# Antibody changes at the interface with a polymer-forming cytoskeletal protein

The target was a polymer-forming cytoskeletal protein from Verrucomicrobiota, or possibly one domain of it. Its site comprised several strands, adjoining loops and a helical segment near the C-terminus.

Target sequence: MKSAEKMCLMPGCELRGEIFAKEDGWVGGRFFGTMVVSGRLVLSRSAEVQGILVAGSMDVELGARVQGMCFIGPQGITEWKRYRETRSSE

Starting antibody Fv: VH: QVQLVQSGAEVKKPGASVKVSCKASGYNFNASLIHWVRQAPGQGLEWMGTIVPGFRYTNYAQKFQGRVSMTRDTSTSTVYMELSSLRYEDTAVYYCARHKVEEIGDIIINTFNGDVYWGQGTLVTVSS VL: QSVLTQPASVSGSPGQSITISCTGTSSEVGNLNYVSWYQQHPGKAPKLMIYEVSKRPSGVSSRFSGSKSGNTASLTISGLQAEDEADYYCFSYTLFGDYVFGGGTKLTVL

Co-folded model of the target and the binder:
């Protein structure tokens, strides 16, 4: 039986895309896109994130940069789906 | 070799539903991101939504929200797109397109790489 | 109903170079490296020609190149051949979590 992996984007690394993690996550690098973390997401002081963050809970250290939208908490996924359903096309 | 085979053409009446299947072989089902894209006669490509089977995640275009459902059957390596309350303007060829994604334990990562395969398309005609 | 803006048609003669533009917003194009280009011949499924703005999949001719400036991505086809006559679509992932195609461009080779 393999243990679950914690998502970790190290400082100096960059990822452009979509990440889906069933457990916790930690970001110290640059991320552009959509990140869905079922558990707890930590954004370290070096984190730079642009796009959509969905997580069960989120801790943001002083210095982290976030541009975009966050859907956090037990209802985070539900709130993100509601946002998409009601967003006017433009 | 990755192959995507879609179900055959369908003729439906307005107000009905259609369910198109896309069966893939030669790929890791959980390491997939699958778009559904349609094209009306003489028109451009239109993204309908995305399913990530390995994470139980769907993302529908706003235009189709409430009318589209994308599902998977892991035992047959098949994804489905169902469109309800059909209208004449839903007449189109419906494509599935599979992107390879990375699977690392419980983590799925899509980097929009060039590993993309398309199904052959399924014509759905809505007429009375 | 988000749609990236492309010219409806472009034309060129064999051997010439042409460029097809794809314009969106900063959240659709300008801030992103996700723009792809698809070629579609009549009756066929689309074929990926460019991904990540400028990368070519294996088996795609180096005559096809991509670039981006500001909110506009560009597909350039050099040394036009009759086989290049097709419809071309840009495709992008947006920072709103959805995907969008351009309206499509019909390339005619004269």
């Amino acid at each position: 039986m393999k243990s679950a992996e914690k998502m970790c984007l190290m400082p100096g690394c960059e990822l452009r895309g979509e990440i889906f993690a069933k457990e916790d996550g930690w970001v110290g690098g640059r991320f552009f896109g959509t990140m869905v973390v079922s558990g707890r997401l930590v954004l370290s002081r070096s984190a730079e994130v642009q796009g959509i963050l969905v997580a069960g809970s989120m801790d943001v250290e002083l210095g982290a940069r976030v541009q975009g939208m966050c859907f956090i908490g037990p209802q985070g996924i539900t709130e993100w789906k509601r946002y998409r359903e009601t967003r006017s096309s433009e | 070799q990755v192959q995507l085979v879609q179900s055959g053409a369908e003729v439906k009446k307005p107000g009905a539903s259609v369910k198109v299947s896309c069966k893939a072989s030669g790929y890791n089902f959980n390491a997939s991101l699958i778009h559904w894209v349609r094209q009306a006669p003489g028109q451009g490509l239109e993204w309908m939504g995305t399913i990530v089977p390995g994470f139980r995640y769907t993302n529908y275009a706003q235009k189709f929200q409430g009318r589209v459902s994308m599902t998977r059957d892991t035992s047959t390596s098949t994804v489905y797109m169902e469109l309800s309350s059909l209208r004449y303007e839903d007449t189109a060829v419906y494509y599935c397109a599979r992107h390879k994604v990375e699977e690392i334990g419980d983590i799925i990562i899509n980097t929009f790489n060039g590993d993309v395969y398309w199904g052959q398309g399924t014509l759905v005609t809505v007429s009375s | 109903q988000s749609v990236l803006t492309q010219p409806a048609s472009v034309s060129g003669s064999p051997g010439q170079s042409i460029t097809i533009s794809c314009t969106g917003t900063s959240s659709e194009v300008g801030n992103l490296n996700y723009v792809s280009w698809y070629q579609q011949h009549p009756g066929k499924a689309p074929k990926l020609m460019i991904y990540e703005v400028s990368k070519r999949p294996s088996g795609v001719s180096s005559r096809f190149s991509g670039s981006k400036s500001g909110n506009t991505a560009s597909l350039t086809i050099s040394g036009l051949q009759a086989e290049d006559e097709a419809d071309y679509y840009c495709f992008s992932y947006t920072l709103f979590g959805d995907y969008v195609f351009g309206g499509g461009t019909k390339l005619t080779v004269l």

All structures and effects on binding were predicted computationally, and none was measured. Antibody residues are marked heavy or light and numbered sequentially along each chain; unmarked residues belong to the target. Each design was made from and compared with the reference, the best design up to that point.

## The light-chain loops and CDR-H2

Design 1 combined light N33Y, light Y34F and light F96L, and its predicted affinity was higher. Light Y33 lay against R16 and F32, whereas asparagine had only grazed R16. Light F34 gave up hydrogen bonds to the backbone of G17 and F32 but packed against both, and light L96 retained contact with R87. Broader aromatic packing may explain the gain. This design became the reference.

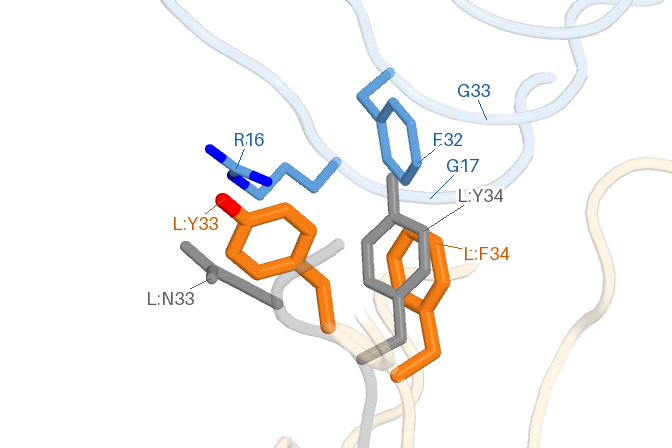
Light N33Y and light Y34F beside R16, G17 and F32, with old side chains gray, new ones orange and target residues blue. Dashes in these pictures mark polar contacts in a single prediction; the description keeps to bonds found in a majority of the models.

Design 2 carried heavy Y57L, heavy N59L, heavy N110L and heavy F112Y, and predicted binding was greatly reduced. No reliable complex was obtained. Leucine cannot reproduce the side-chain hydrogen bonds from heavy N59 to R84 or heavy N110 to E18, which may have contributed.

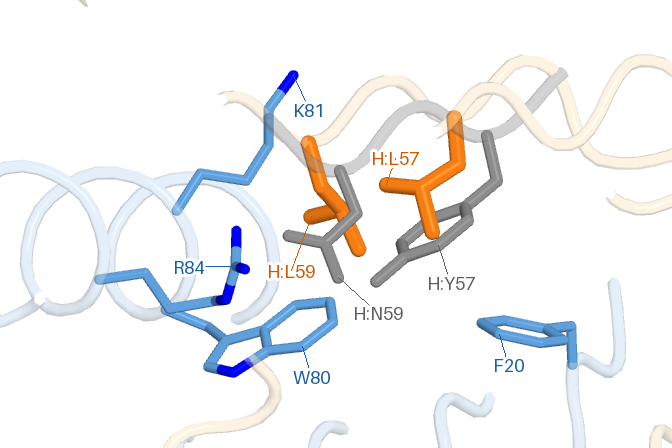
Heavy Y57L and heavy N59L with F20, W80, K81 and R84.

With heavy Y57F and heavy H99R, design 3 came out ahead in the prediction. Heavy F57 packed against F20 and W80 as tyrosine had, and heavy position 99 made no consistent target contact before or after. Elsewhere, light L96 gained packing against Y83 and R84 and a backbone hydrogen bond to W80. The contacts did not reveal which change helped; both were carried forward.

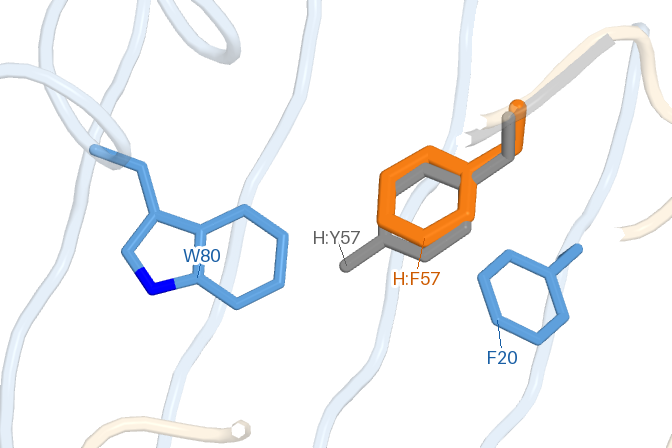
Heavy Y57F beside F20 and W80.

## The strand around E18 and F20, and the nearby helix

Design 4 introduced heavy F55W, heavy I107M and heavy N110K, and predicted affinity fell sharply. Its placement on the target was uncertain. Tryptophan may have crowded the space that heavy F55 filled against F20, A21, K22 and V36. Lysine, despite its complementary charge, may have fitted E18 less well than the short asparagine.

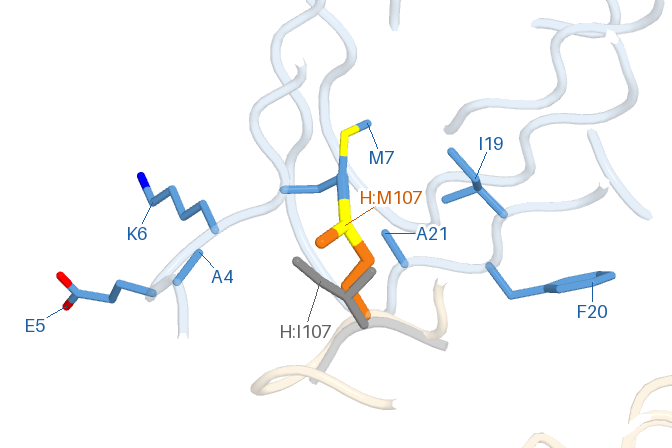
Heavy I107M near M7, I19, F20 and A21.

In design 5, the combination of heavy L33D, heavy I108G and light Y93R was predicted to be severely damaging. No dependable pose emerged. Plausible costs included the loss of heavy I108 packing against F20, removal of the light Y93 ring from E18, and a new negative charge near that glutamate.

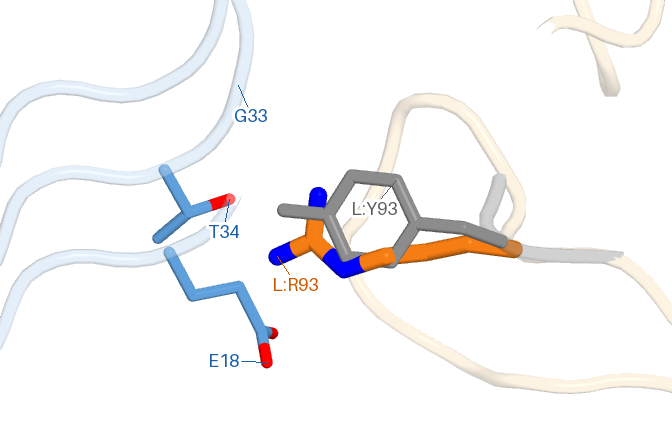
Light Y93R, laid onto the earlier design's pose, with E18, G33 and T34.

Design 6, containing heavy G54Y, heavy F57I, heavy T111Y and light L96D, came out far behind in the prediction. Heavy position 54 lost its backbone hydrogen bond to K22, and heavy I57 no longer reached W80. Light D96 traded contacts with W80, Y83 and R84 for a salt bridge to R87. Apparently neither this bridge nor heavy Y111 packing against L15 compensated.

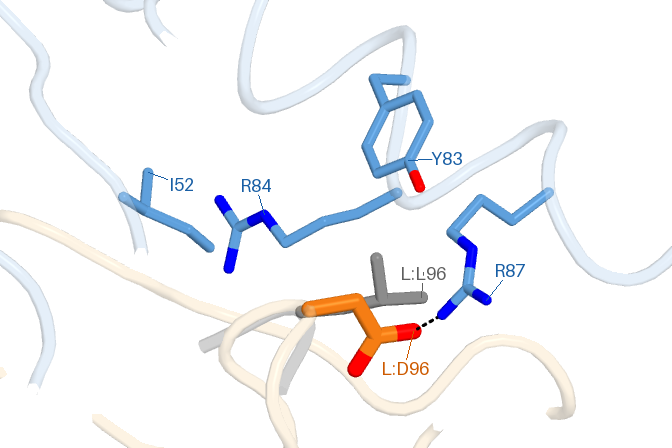
Light L96D with I52, Y83, R84 and R87.

## CDR-H3 and its neighbors around M7 and K22

Design 7 paired heavy F57M with heavy D106H, and predicted binding was essentially unchanged. Methionine preserved contact with F20 and W80. Histidine removed a negative charge near E23, but the backbone hydrogen bond with K22 disappeared, so these effects may have offset each other. Design 3 remained the reference.

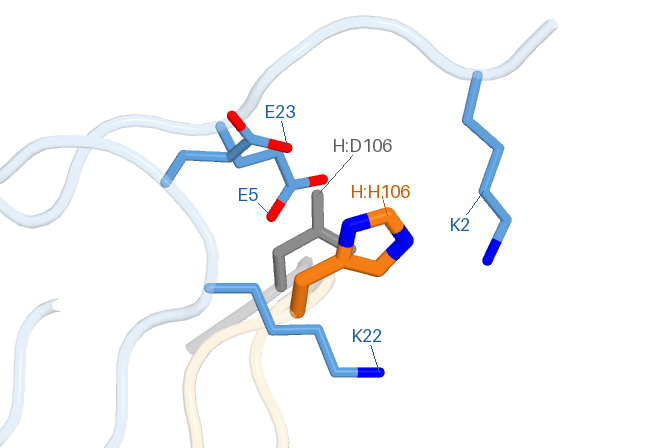
Heavy D106H near E5, K22 and E23.

Heavy F57Y, heavy I107T and heavy F112P gave design 8 a much lower predicted affinity. Threonine added contact with A21, but proline lost the packing of heavy F112 against G17 and E18 and may have distorted the loop. With tyrosine back at heavy position 57, light L96 also lost its contacts with W80 and Y83.

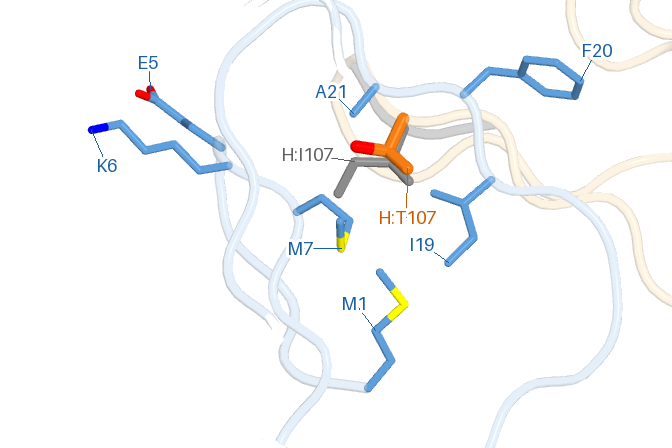
Heavy I107T beside M7, F20 and A21.

Design 9 combined heavy F55D, heavy N110D and heavy F112Y, and predicted affinity fell steeply. The complex could not be modelled with confidence. One aspartate probably sacrificed hydrophobic packing around F20 and V36, while the other would have placed a like charge beside E18.

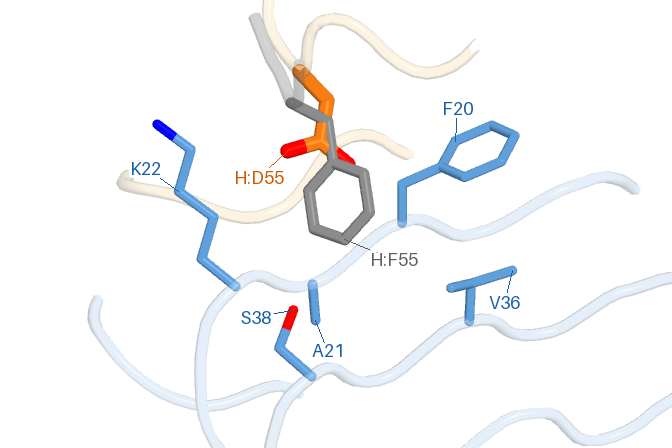
Heavy F55D with F20, A21, K22 and V36.

In design 10, heavy I104Q and heavy I107T were predicted to be tolerated, with no clear gain. Heavy position 104 still lacked a consistent target contact. Heavy T107 reached A21 as well as M7, while heavy D106 lost its backbone hydrogen bond with K22. Neither change was kept, although the result suggested that threonine had not driven the decline in design 8.

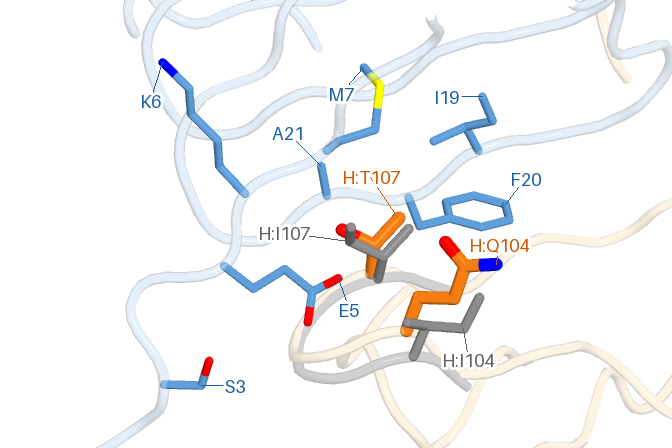
Heavy I107T and heavy I104Q, shown with E5, M7 and A21.

Design 11 carried heavy F57L, heavy D106Q, heavy I107Q and light Y93K, and its predicted affinity was far lower. Heavy L57 missed W80, heavy Q106 only brushed K22, and heavy I109 lost contact with L15. Light K93 formed a salt bridge with E18 and kept a hydrogen bond to T34, but the added charge pairing apparently did not offset the lost packing.

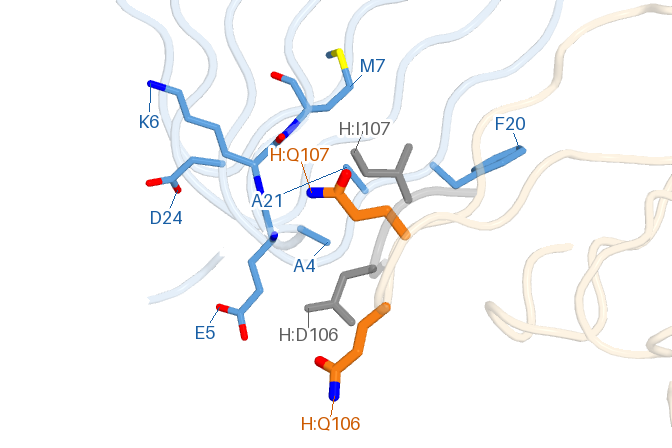
Heavy I107Q and heavy D106Q near E5, M7, F20 and A21.

With heavy G54P, heavy D106Q and light F34S, predicted binding of design 12 was strongly reduced. Here heavy Q106 kept its backbone pairing with K22, pointing toward the other changes as likelier causes. Heavy P54 lost the hydrogen bond that glycine had made to K22, and light S34 lost the ring's contacts with R16, G17 and F32.

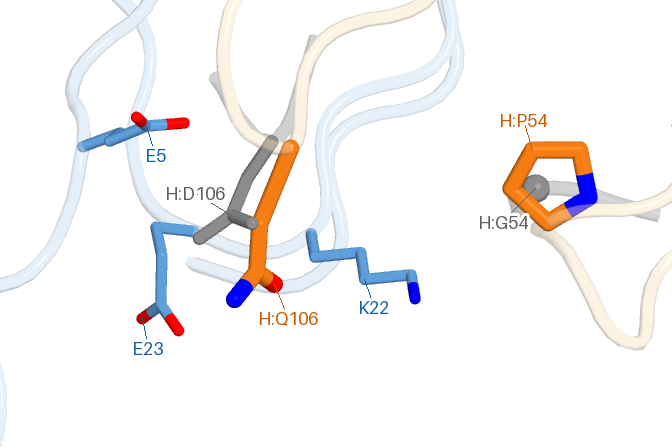
Heavy D106Q and heavy G54P with E5, K22 and E23.

Design 13 introduced heavy A31E, heavy S32G, heavy I107T and heavy I108Y, and predicted affinity rose. Heavy Y108 preserved backbone pairing and packing with F20 while extending to K22, whose long aliphatic segment can support an aromatic ring. Heavy T107 again added A21, and the CDR-H1 changes made no consistent target contact. Tyrosine was a plausible contributor but was never tested alone. This design became the reference.

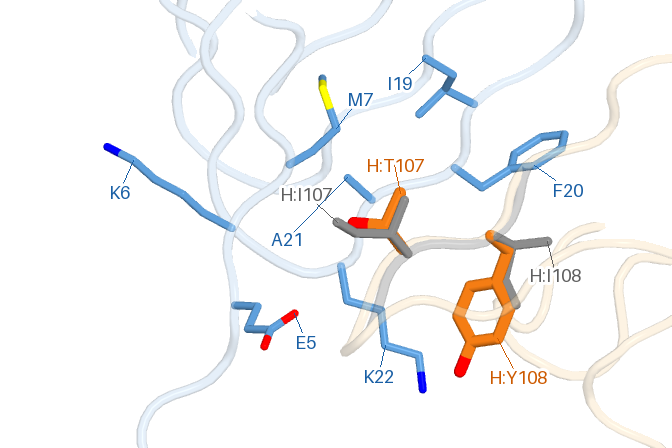
Heavy I107T and heavy I108Y beside M7, F20, A21 and K22.

## Heavy and light contacts from R16 to E23

In design 14, heavy V52A, heavy N110W, light G97T and light Y99R were together predicted to be highly damaging. The binding geometry was unresolved. Heavy N110 and light Y99 had both hydrogen-bonded to E18, so replacing them probably disrupted that network, while alanine offered less surface to F20 than heavy V52 had.

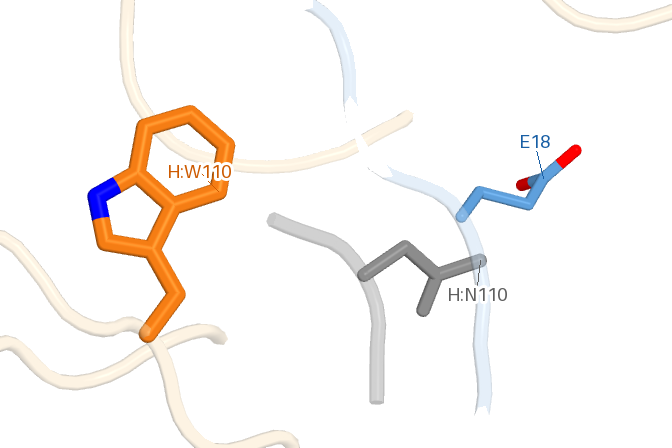
Heavy N110W, laid onto the earlier design's pose, beside E18.

Design 15, with heavy D106W, heavy T107M and light F34T, came out well behind in the prediction. The heavy-chain changes retained their packing partners, and tryptophan added E5. However, light T34 lost contact with R16 and G17, and light Y33 with F32. As in design 12, removing the ring at light position 34 was a likely cost.

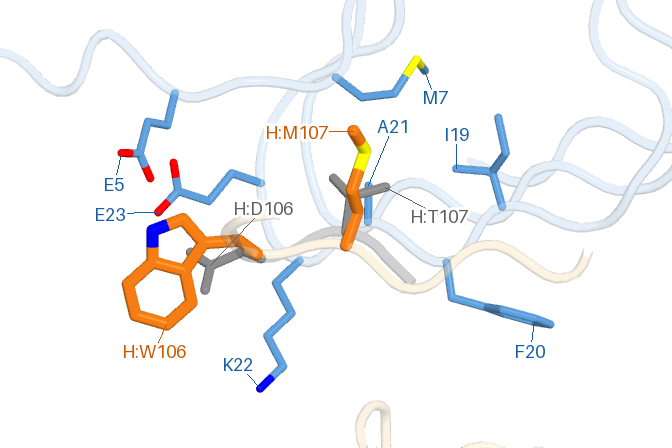
Heavy D106W and heavy T107M with E5, M7, A21, K22 and E23.

Design 16 combined heavy G54A, heavy N110S, heavy F112L and light Y33N, and predicted affinity was much lower. Heavy S110 kept the backbone pairing with E18 but lost the side-chain hydrogen bond. Heavy L112 and light N33 made backbone hydrogen bonds to R16 in place of the former aromatic packing, and heavy A54 no longer engaged K22. Any of these losses could have contributed.

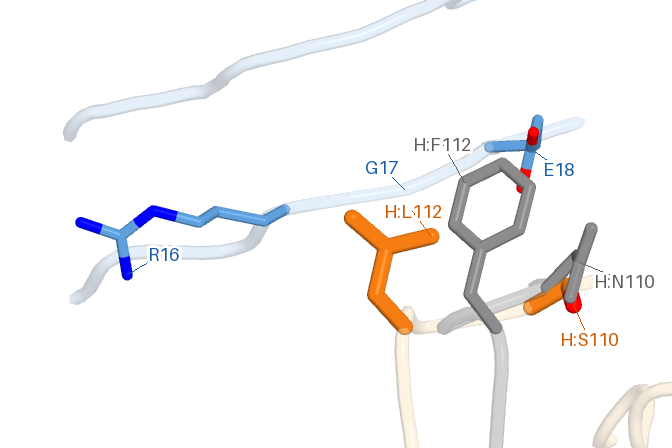
Heavy N110S and heavy F112L beside R16, G17 and E18.

## The assembled interface

Design 13 was the best overall, with a confidently modelled interface and far higher predicted affinity than the starting antibody. It carried light N33Y, Y34F and F96L, together with heavy A31E, S32G, Y57F, H99R, I107T and I108Y.

Final antibody Fv: VH: QVQLVQSGAEVKKPGASVKVSCKASGYNFNEGLIHWVRQAPGQGLEWMGTIVPGFRFTNYAQKFQGRVSMTRDTSTSTVYMELSSLRYEDTAVYYCARRKVEEIGDTYINTFNGDVYWGQGTLVTVSS VL: QSVLTQPASVSGSPGQSITISCTGTSSEVGNLYFVSWYQQHPGKAPKLMIYEVSKRPSGVSSRFSGSKSGNTASLTISGLQAEDEADYYCFSYTLLGDYVFGGGTKLTVL

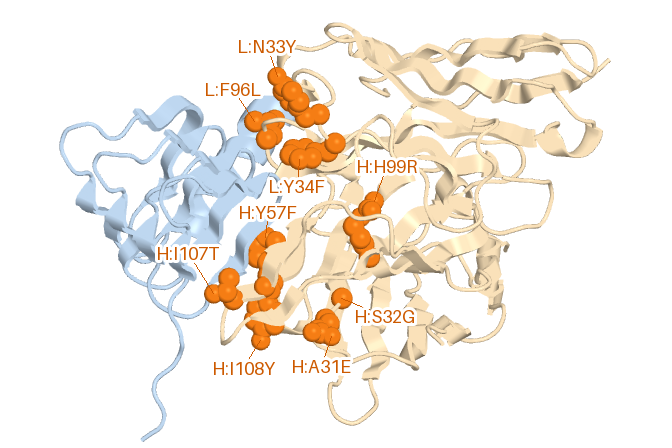
The final complex, with the target pale blue, the antibody pale orange and side chains that differ from the start as orange spheres.

The predictions favored a CDR-H3 whose backbone paired with E18, F20 and K22, flanked by aromatic packing. Heavy F55, heavy F57 and heavy Y108 surrounded F20, while light Y33, light F34 and heavy F112 covered the patch around R16, G17 and F32. E18 was best served by neutral hydrogen-bond donors: heavy N110, light Y93 and light Y99. At the helix, the predictions favored light L96 and a hydrophobic residue able to reach W80, phenylalanine or methionine, at heavy position 57.

The predictions disfavored designs that replaced heavy G54, heavy N110 or heavy F112, removed the CDR-L1 rings, or exchanged packing for salt bridges. Because every design combined several changes, these preferences for individual positions remained inferences.